Side chains at the interface of an Hpt minibinder

The target is an Hpt protein from Hyphomicrobiaceae, possibly a single domain of it: MHRAPSSTIGPEAVPAFVEADAKLSDPVDFQHLRRYTFGDQALEKEILSLFLGQLPETIATLRSATSQKDWKVAAHTLKGSCRAVGAFRLGDIAQAAERLDFAAESEACADAILSIESGAAEAGAFIRDTYQIA

The starting design is a minibinder of 89 residues: MNVELDLEGYTPAEQRRIRRAFGELLRVFEGVPGLTAAQRFRLNFFAAKGRFDEDLEAAESPEDAAEIARAYYRVLKTFLRLYREAAAQ

Backbone model:
């Protein structure tokens, strides 16, 4: 009997409980960014640095919002920026936040900020690790 | 504000698309109070990317899509340059 290398039904790349995340939801899909940068790595890094700089500003704007308009503009802006760089999970969180009624749903808006902060930290760490950005 | 587009190496059709897209996008945030010039150009950059995606989705052929991509590459780089210049102020 030979010991066939278990060529691995579940290779190291996909643990069972993380399988859906690994297949569907890296925090950022850099192939999306690559489609419009044409392989210009300096441009990719610059765009991602621009995005990282916007995250704390947009979160501060959400925290300081005083109207539905302010809330919606900030959430919409975050959603668009996320989708432009391929941060689709954070973009979906921003879309959910955009839909909230600022006056009637203040606790949900506070929860949305926490979700956005968490998603921004996740996306930010992934970007910084991949592109060596401080 | 000094806004110059680098159009060398682009076809006349690409140049027309670049000018149209850039001019329209530049005006999107003009009336928004409280934005610095740098913040406005950053928003313009991401708005330009959104319109790029929309135009690509509507592209009629691979050749049209390539023209769109080349044009928006220039638009995006121009807003990024404007952001850098404004942020250095």

The site is mostly helical. The target's Leu43, Ile47, Leu50, Phe51, Ala84 and Val85 offer a nonpolar surface, joined by the aromatic rings of Tyr36 and, in a loop, Phe38. Its charged residues include Arg35, Asp40, Glu46 and Glu57. The binder meets this site with helices 2 and 3.

All structures and effects on binding here are computed, not measured, and may be mistaken. Each trial makes one or more substitutions in the parent, the best binder so far, and only a variant that improves on it takes its place.

1. Problem: What does F46S do in helix 2? Solution: Predicted affinity decreases. The parent's Phe46 rests against the target's Leu50, Phe51, Gln54, Ser81 and Ala84. Small, polar serine probably cannot fill this largely nonpolar patch, though the variant has no reliable placement from which to read new contacts.

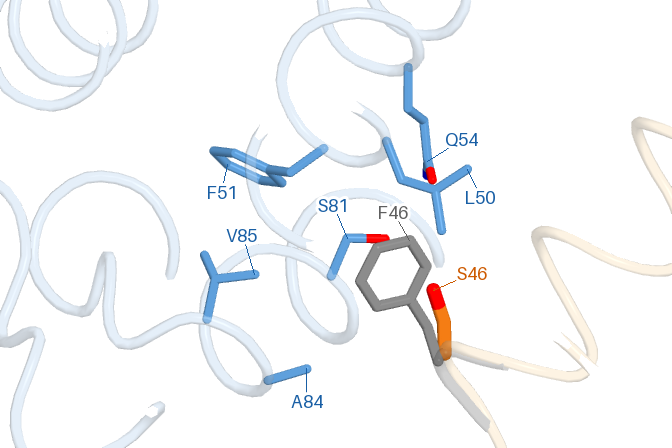
F46S near target Leu50, Phe51 and Ala84, with the old side chain gray, the new one orange and target residues blue. Throughout, dashed lines are the polar contacts of just the one model drawn; the discussion ignores those that don't recur across predictions.

2. Problem: How does F46A+K77E fare? Solution: The variant is expected to be a weaker binder. It removes the Phe46 ring and reverses the charge of Lys77, a helix 3 residue that lies against target Leu43. Its position on the target is uncertain, and the effects of the two substitutions cannot be separated.

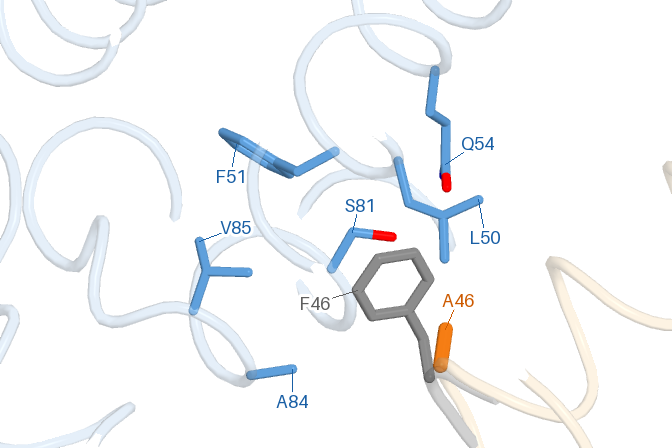
F46A with target Leu50, Phe51, Gln54 and Ser81.

3. Problem: What follows from Y73F in helix 3? Solution: Predicted binding is reduced. The parent's Tyr73 touches target Phe38 and Leu43. Phenylalanine keeps the ring and lacks only the hydroxyl, which suggests a useful polar role for that group, but the variant's modelled complex is too uncertain to confirm it.

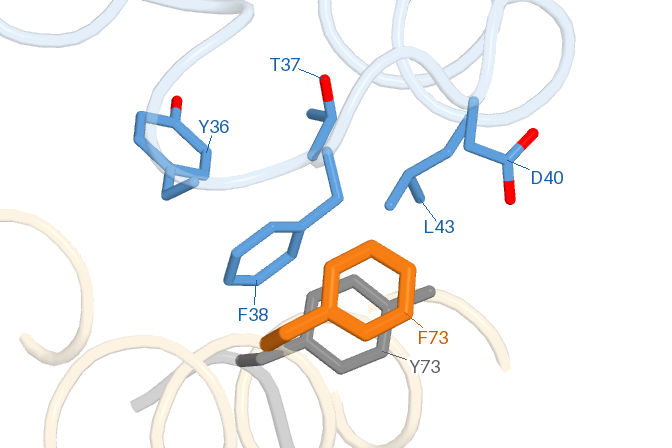
Y73F among target Tyr36, Thr37, Phe38, Asp40 and Leu43.

4. Problem: How does the interface respond to L76V? Solution: The modelled interaction gets weaker. Leu76 reaches from binder helix 3 to target Tyr36. Valine is shorter and less suited to a helix, and either property could matter; no dependable arrangement of the complex emerges to distinguish them.

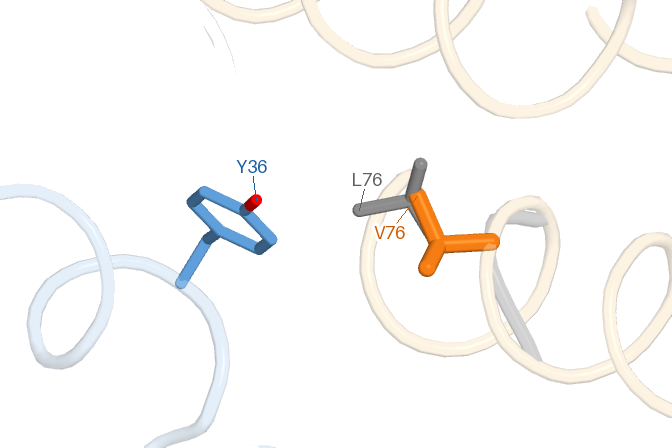
L76V beside target Tyr36.

5. Problem: What happens with K49L in helix 2? Solution: Predicted affinity increases greatly, and this variant becomes the parent. Binder Lys49 hydrogen-bonds to target His32 and leans on Tyr36 and Ala84. Leucine gives up the hydrogen bond but keeps the other two partners, probably suiting them better because it brings no charge to bury. Elsewhere, binder Asp53 gains a salt bridge to target Arg35, binder Phe41 reaches target Leu50, and binder Phe46 trades target Ala84 for Ile47.

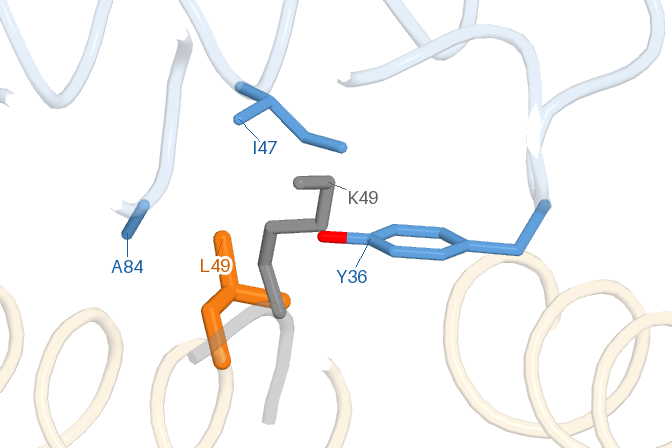
K49L with target Tyr36, Ile47 and Ala84.

6. Problem: What is the effect of A69K+L80A, both in helix 3? Solution: Predicted binding is reduced. Each position keeps its target partner, Phe38 for residue 69 and Glu46 for residue 80. Other contacts rearrange: binder Gln39 gains a hydrogen bond to target Glu57, for example, while binder Phe41, Phe46 and Tyr73 lose target Leu50, Ile47 and Phe38, respectively. The lost packing may outweigh the gains, but neither substitution can be singled out.

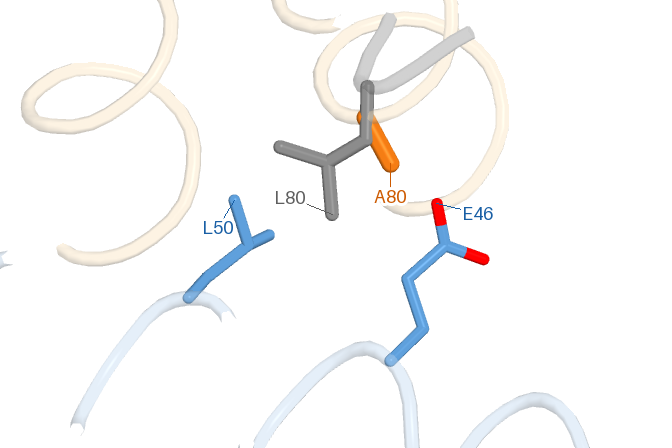
L80A near target Glu46 and Leu50.

7. Problem: What does adding a hydroxyl through F46Y do? Solution: The modelled interaction gets much weaker. The parent's Phe46 nestles among target Ile47, Leu50, Phe51, Ser81 and Val85. Tyrosine instead lies against target Gln54 and Thr77, hydrogen-bonding to the Gln54 backbone. The hydroxyl's need for a polar partner seems to draw the ring out of its hydrophobic seat.

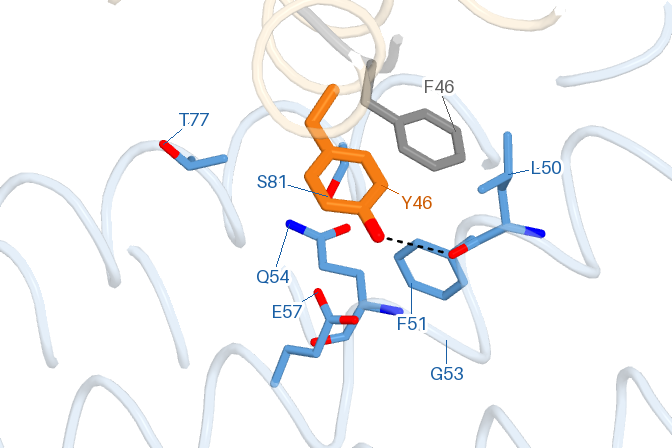
F46Y with target Leu50, Phe51, Gln54 and Thr77.

8. Problem: How does F45G in helix 2 compare with the parent? Solution: It is expected to be a weaker binder. Binder Phe45 covers target Ile47 and Leu50, whereas glycine only grazes Leu50. Binder Phe41 and Phe46 also lose contacts on this patch, so a side chain at position 45 may support its neighbours' packing as well as its own.

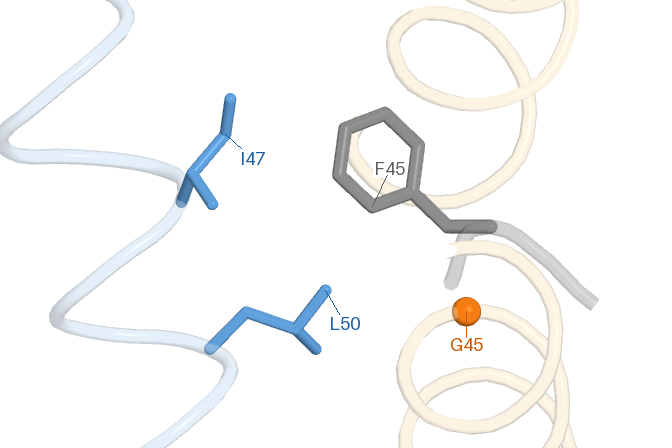
F45G opposite target Ile47 and Leu50.

9. Problem: What comes of L80R? Solution: Predicted affinity decreases sharply. Like leucine, the new arginine lies against target Glu46, and it adds a salt bridge there. However, the binder shifts: its Phe29 meets target Val73 and Thr77, while its Phe41, Phe46 and Leu49 part from target Leu50, Val85 and Tyr36, respectively. The charge pair apparently cannot repay the disturbed packing along helix 2.

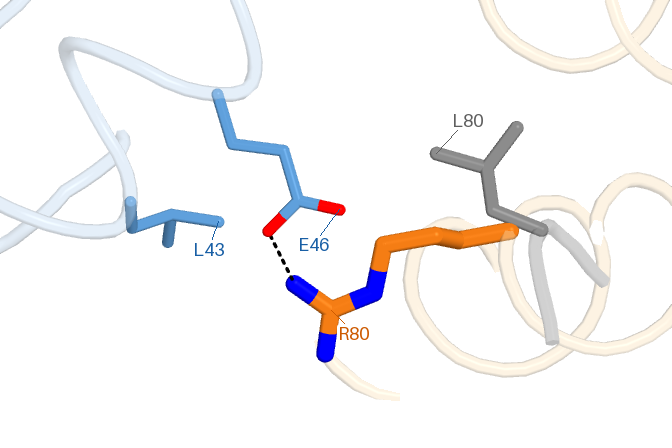
L80R beside target Leu43 and Glu46.

10. Problem: What does K77H change? Solution: Predicted binding is essentially unchanged, so the parent keeps Lys77. That lysine forms a salt bridge with target Asp40 and touches Leu43, while histidine only brushes both. These contacts seem to add little overall, perhaps because water competes for the charged groups.

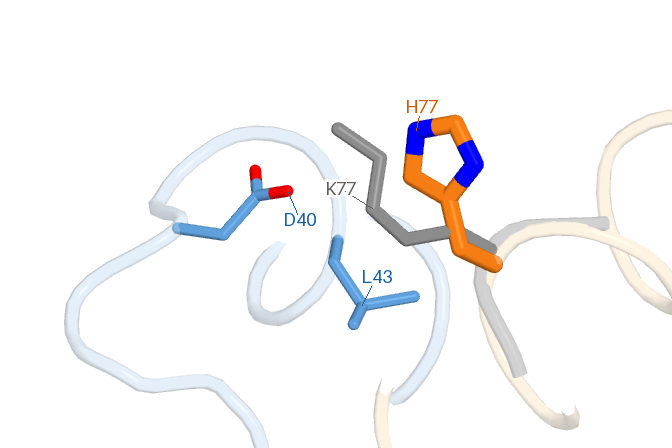
K77H with target Asp40 and Leu43.

11. Problem: How does F46Y+D53T play out in helix 2? Solution: A much weaker binder is expected. The pair puts a hydroxyl on the binder's Phe46 ring and removes the charge with which its Asp53 pairs with target Arg35. The variant cannot be placed reliably. Since F46Y alone is very costly, the result says little about D53T.

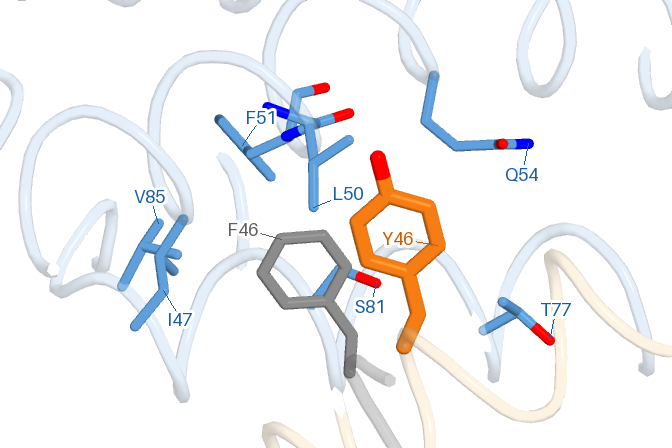
F46Y among target Ile47, Leu50, Phe51 and Val85.

12. Problem: What results from R70E+Y73L in helix 3? Solution: Predicted binding is greatly reduced. The parent's Arg70 hardly reaches target Phe38, but its Tyr73 fits against target Tyr36, Thr37, Phe38, Asp40 and Leu43 and hydrogen-bonds to Asp40. Losing that tyrosine is a plausible cause, although the charge reversal may contribute and the new contacts are uncertain.

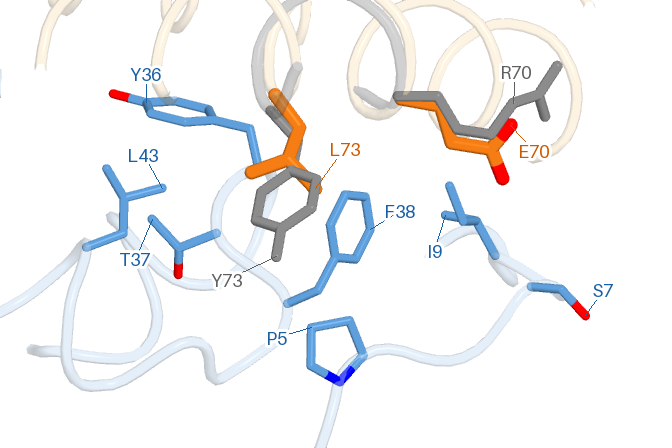
R70E+Y73L with target Tyr36, Thr37, Phe38 and Leu43.

13. Problem: What does F52G+A69K do? Solution: Predicted binding is improved, and both substitutions pass into the new parent. Phe52 in binder helix 2 has no consistent target contact, whereas Gly52 hydrogen-bonds through its backbone to target Tyr36. Binder Lys69 keeps alanine's contact with target Phe38 and adds Arg35. Binder Asp53 also gains a hydrogen bond to target His32, though some packing is lost elsewhere. Removing the ring may let the helix approach more closely, but this trial isolates neither substitution.

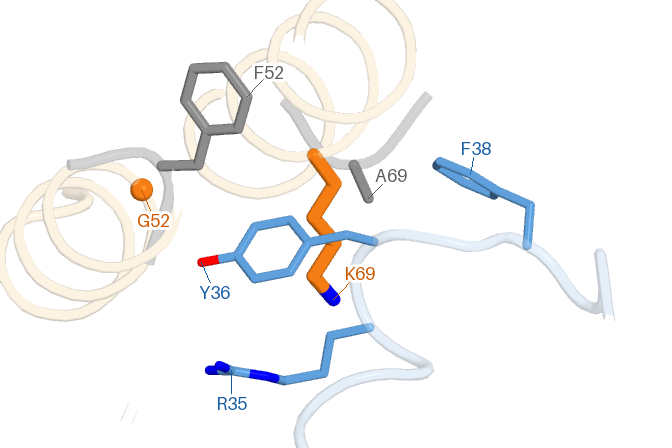
F52G+A69K near target Arg35, Tyr36 and Phe38.

14. Problem: How does F45I fare? Solution: The modelled interaction gets much stronger, making this variant the parent. Binder Phe45 touches target Ile47 and Leu50, and isoleucine keeps only Ile47. Yet binder Phe46, Arg70 and Leu76 gain contacts with target Ala84, Phe38 and Ile47, respectively. A more compact hydrophobic side chain may let both helices settle while supplying packing that glycine cannot.

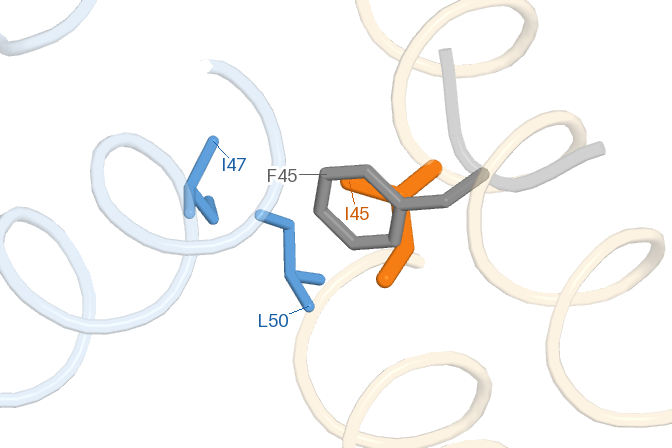
F45I beside target Ile47 and Leu50.

15. Problem: What is the effect of L56A in helix 2? Solution: Predicted affinity decreases. Binder Leu56 lies against target Arg35 and Tyr36, while alanine scarcely reaches Tyr36. Despite some new contacts elsewhere, binder Tyr73 and Leu76 lose packing, and binder Lys69 comes near the like charge of target Arg35. Both looser packing and repulsion could contribute.

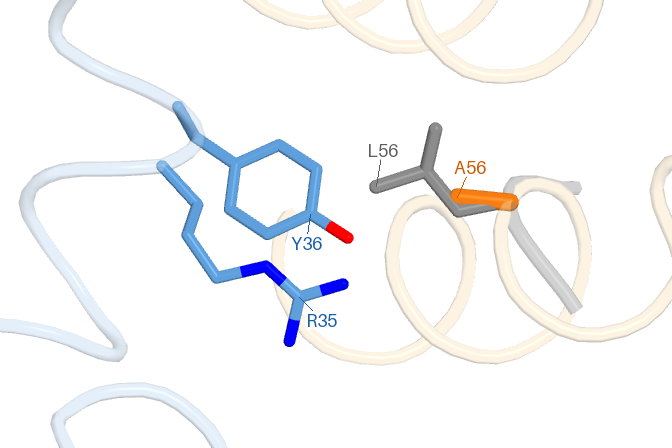
L56A with target Arg35 and Tyr36.

16. Problem: What happens with G52S? Solution: The variant is expected to be a weaker binder. Serine touches target Tyr36, but glycine's backbone hydrogen bond to it disappears. Binder Asp53 and Lys69 gain packing against that ring as binder Tyr72 and Tyr73 lose it, suggesting that even a small side chain here disturbs the fit.

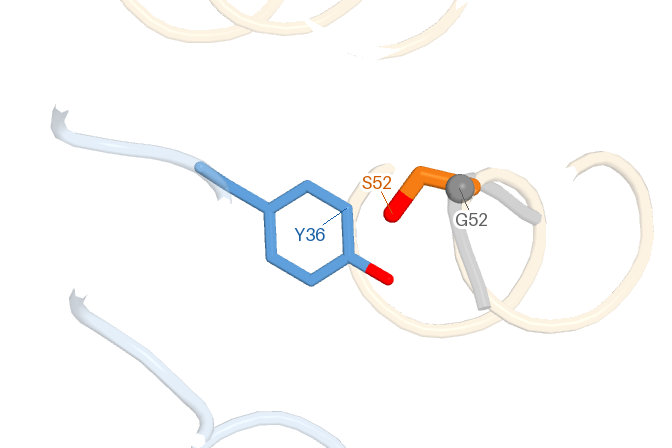
G52S next to target Tyr36.

17. Problem: How does F46L compare with the parent? Solution: Predicted binding is reduced. Binder Phe46 fits against target Leu50, Phe51, Gln54, Ser81, Ala84 and Val85. Leucine loses Leu50 and Phe51 and only skims the rest. Being hydrophobic is apparently not enough without the ring's size and shape.

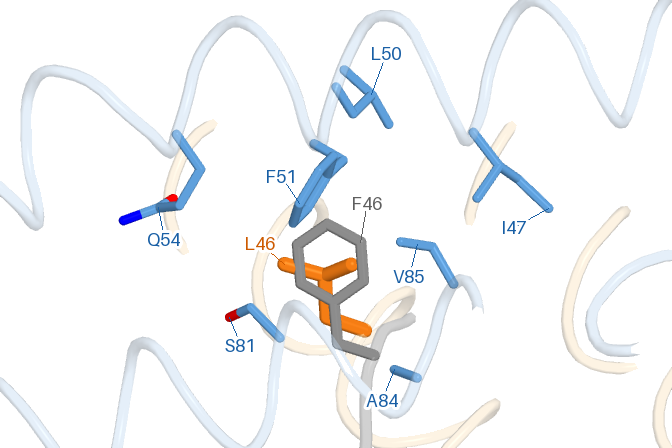
F46L among target Leu50, Phe51, Gln54, Ser81, Ala84 and Val85.

The best design overall comes from trial 14. It carries F45I+K49L+F52G+A69K, has a confidently modelled interface and is expected to be a much stronger binder than the start: MNVELDLEGYTPAEQRRIRRAFGELLRVFEGVPGLTAAQRFRLNIFAALGRGDEDLEAAESPEDAAEIKRAYYRVLKTFLRLYREAAAQ

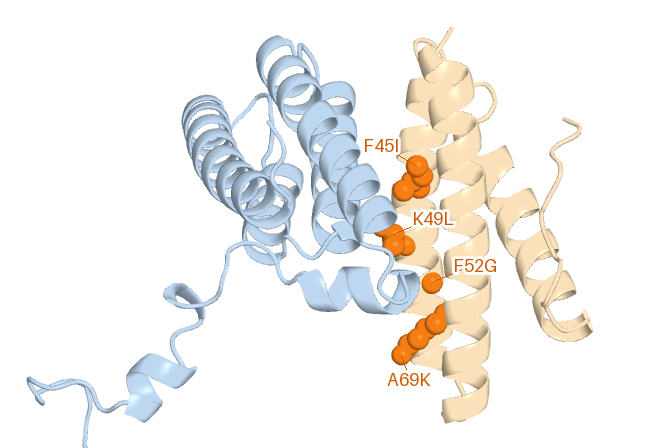
The final complex, with the target pale blue, the binder pale orange and side chains that differ from the start as orange spheres.

For this target, the predictions favor a closely fitted hydrophobic face on binder helix 2. Phenylalanine at position 46 spans the patch around target Leu50, Phe51 and Val85, and is preferred to serine, leucine or tyrosine. Isoleucine at 45 suits target Ile47, and leucine at 49 meets target Leu33, Tyr36 and Ala84. Around target Arg35 and Tyr36, the favored arrangement is glycine at binder position 52 and leucine at 56, with Asp53 supplying a salt bridge and hydrogen bonds.

On binder helix 3, the predictions favor Tyr73, complete with the hydroxyl that can bond to target Asp40, and leucines at 76 and 80. Position 77 tolerates histidine, and the separate value of Lys69 is unresolved. Binder Arg42 and Arg84 pair with target Glu57 and Glu46 but are untested. The changes to avoid, by these predictions, are shrinking well-seated side chains, adding bulk at 52, putting polar groups at 46 or 49, and gaining a hydrogen bond or salt bridge at the expense of the central hydrophobic fit.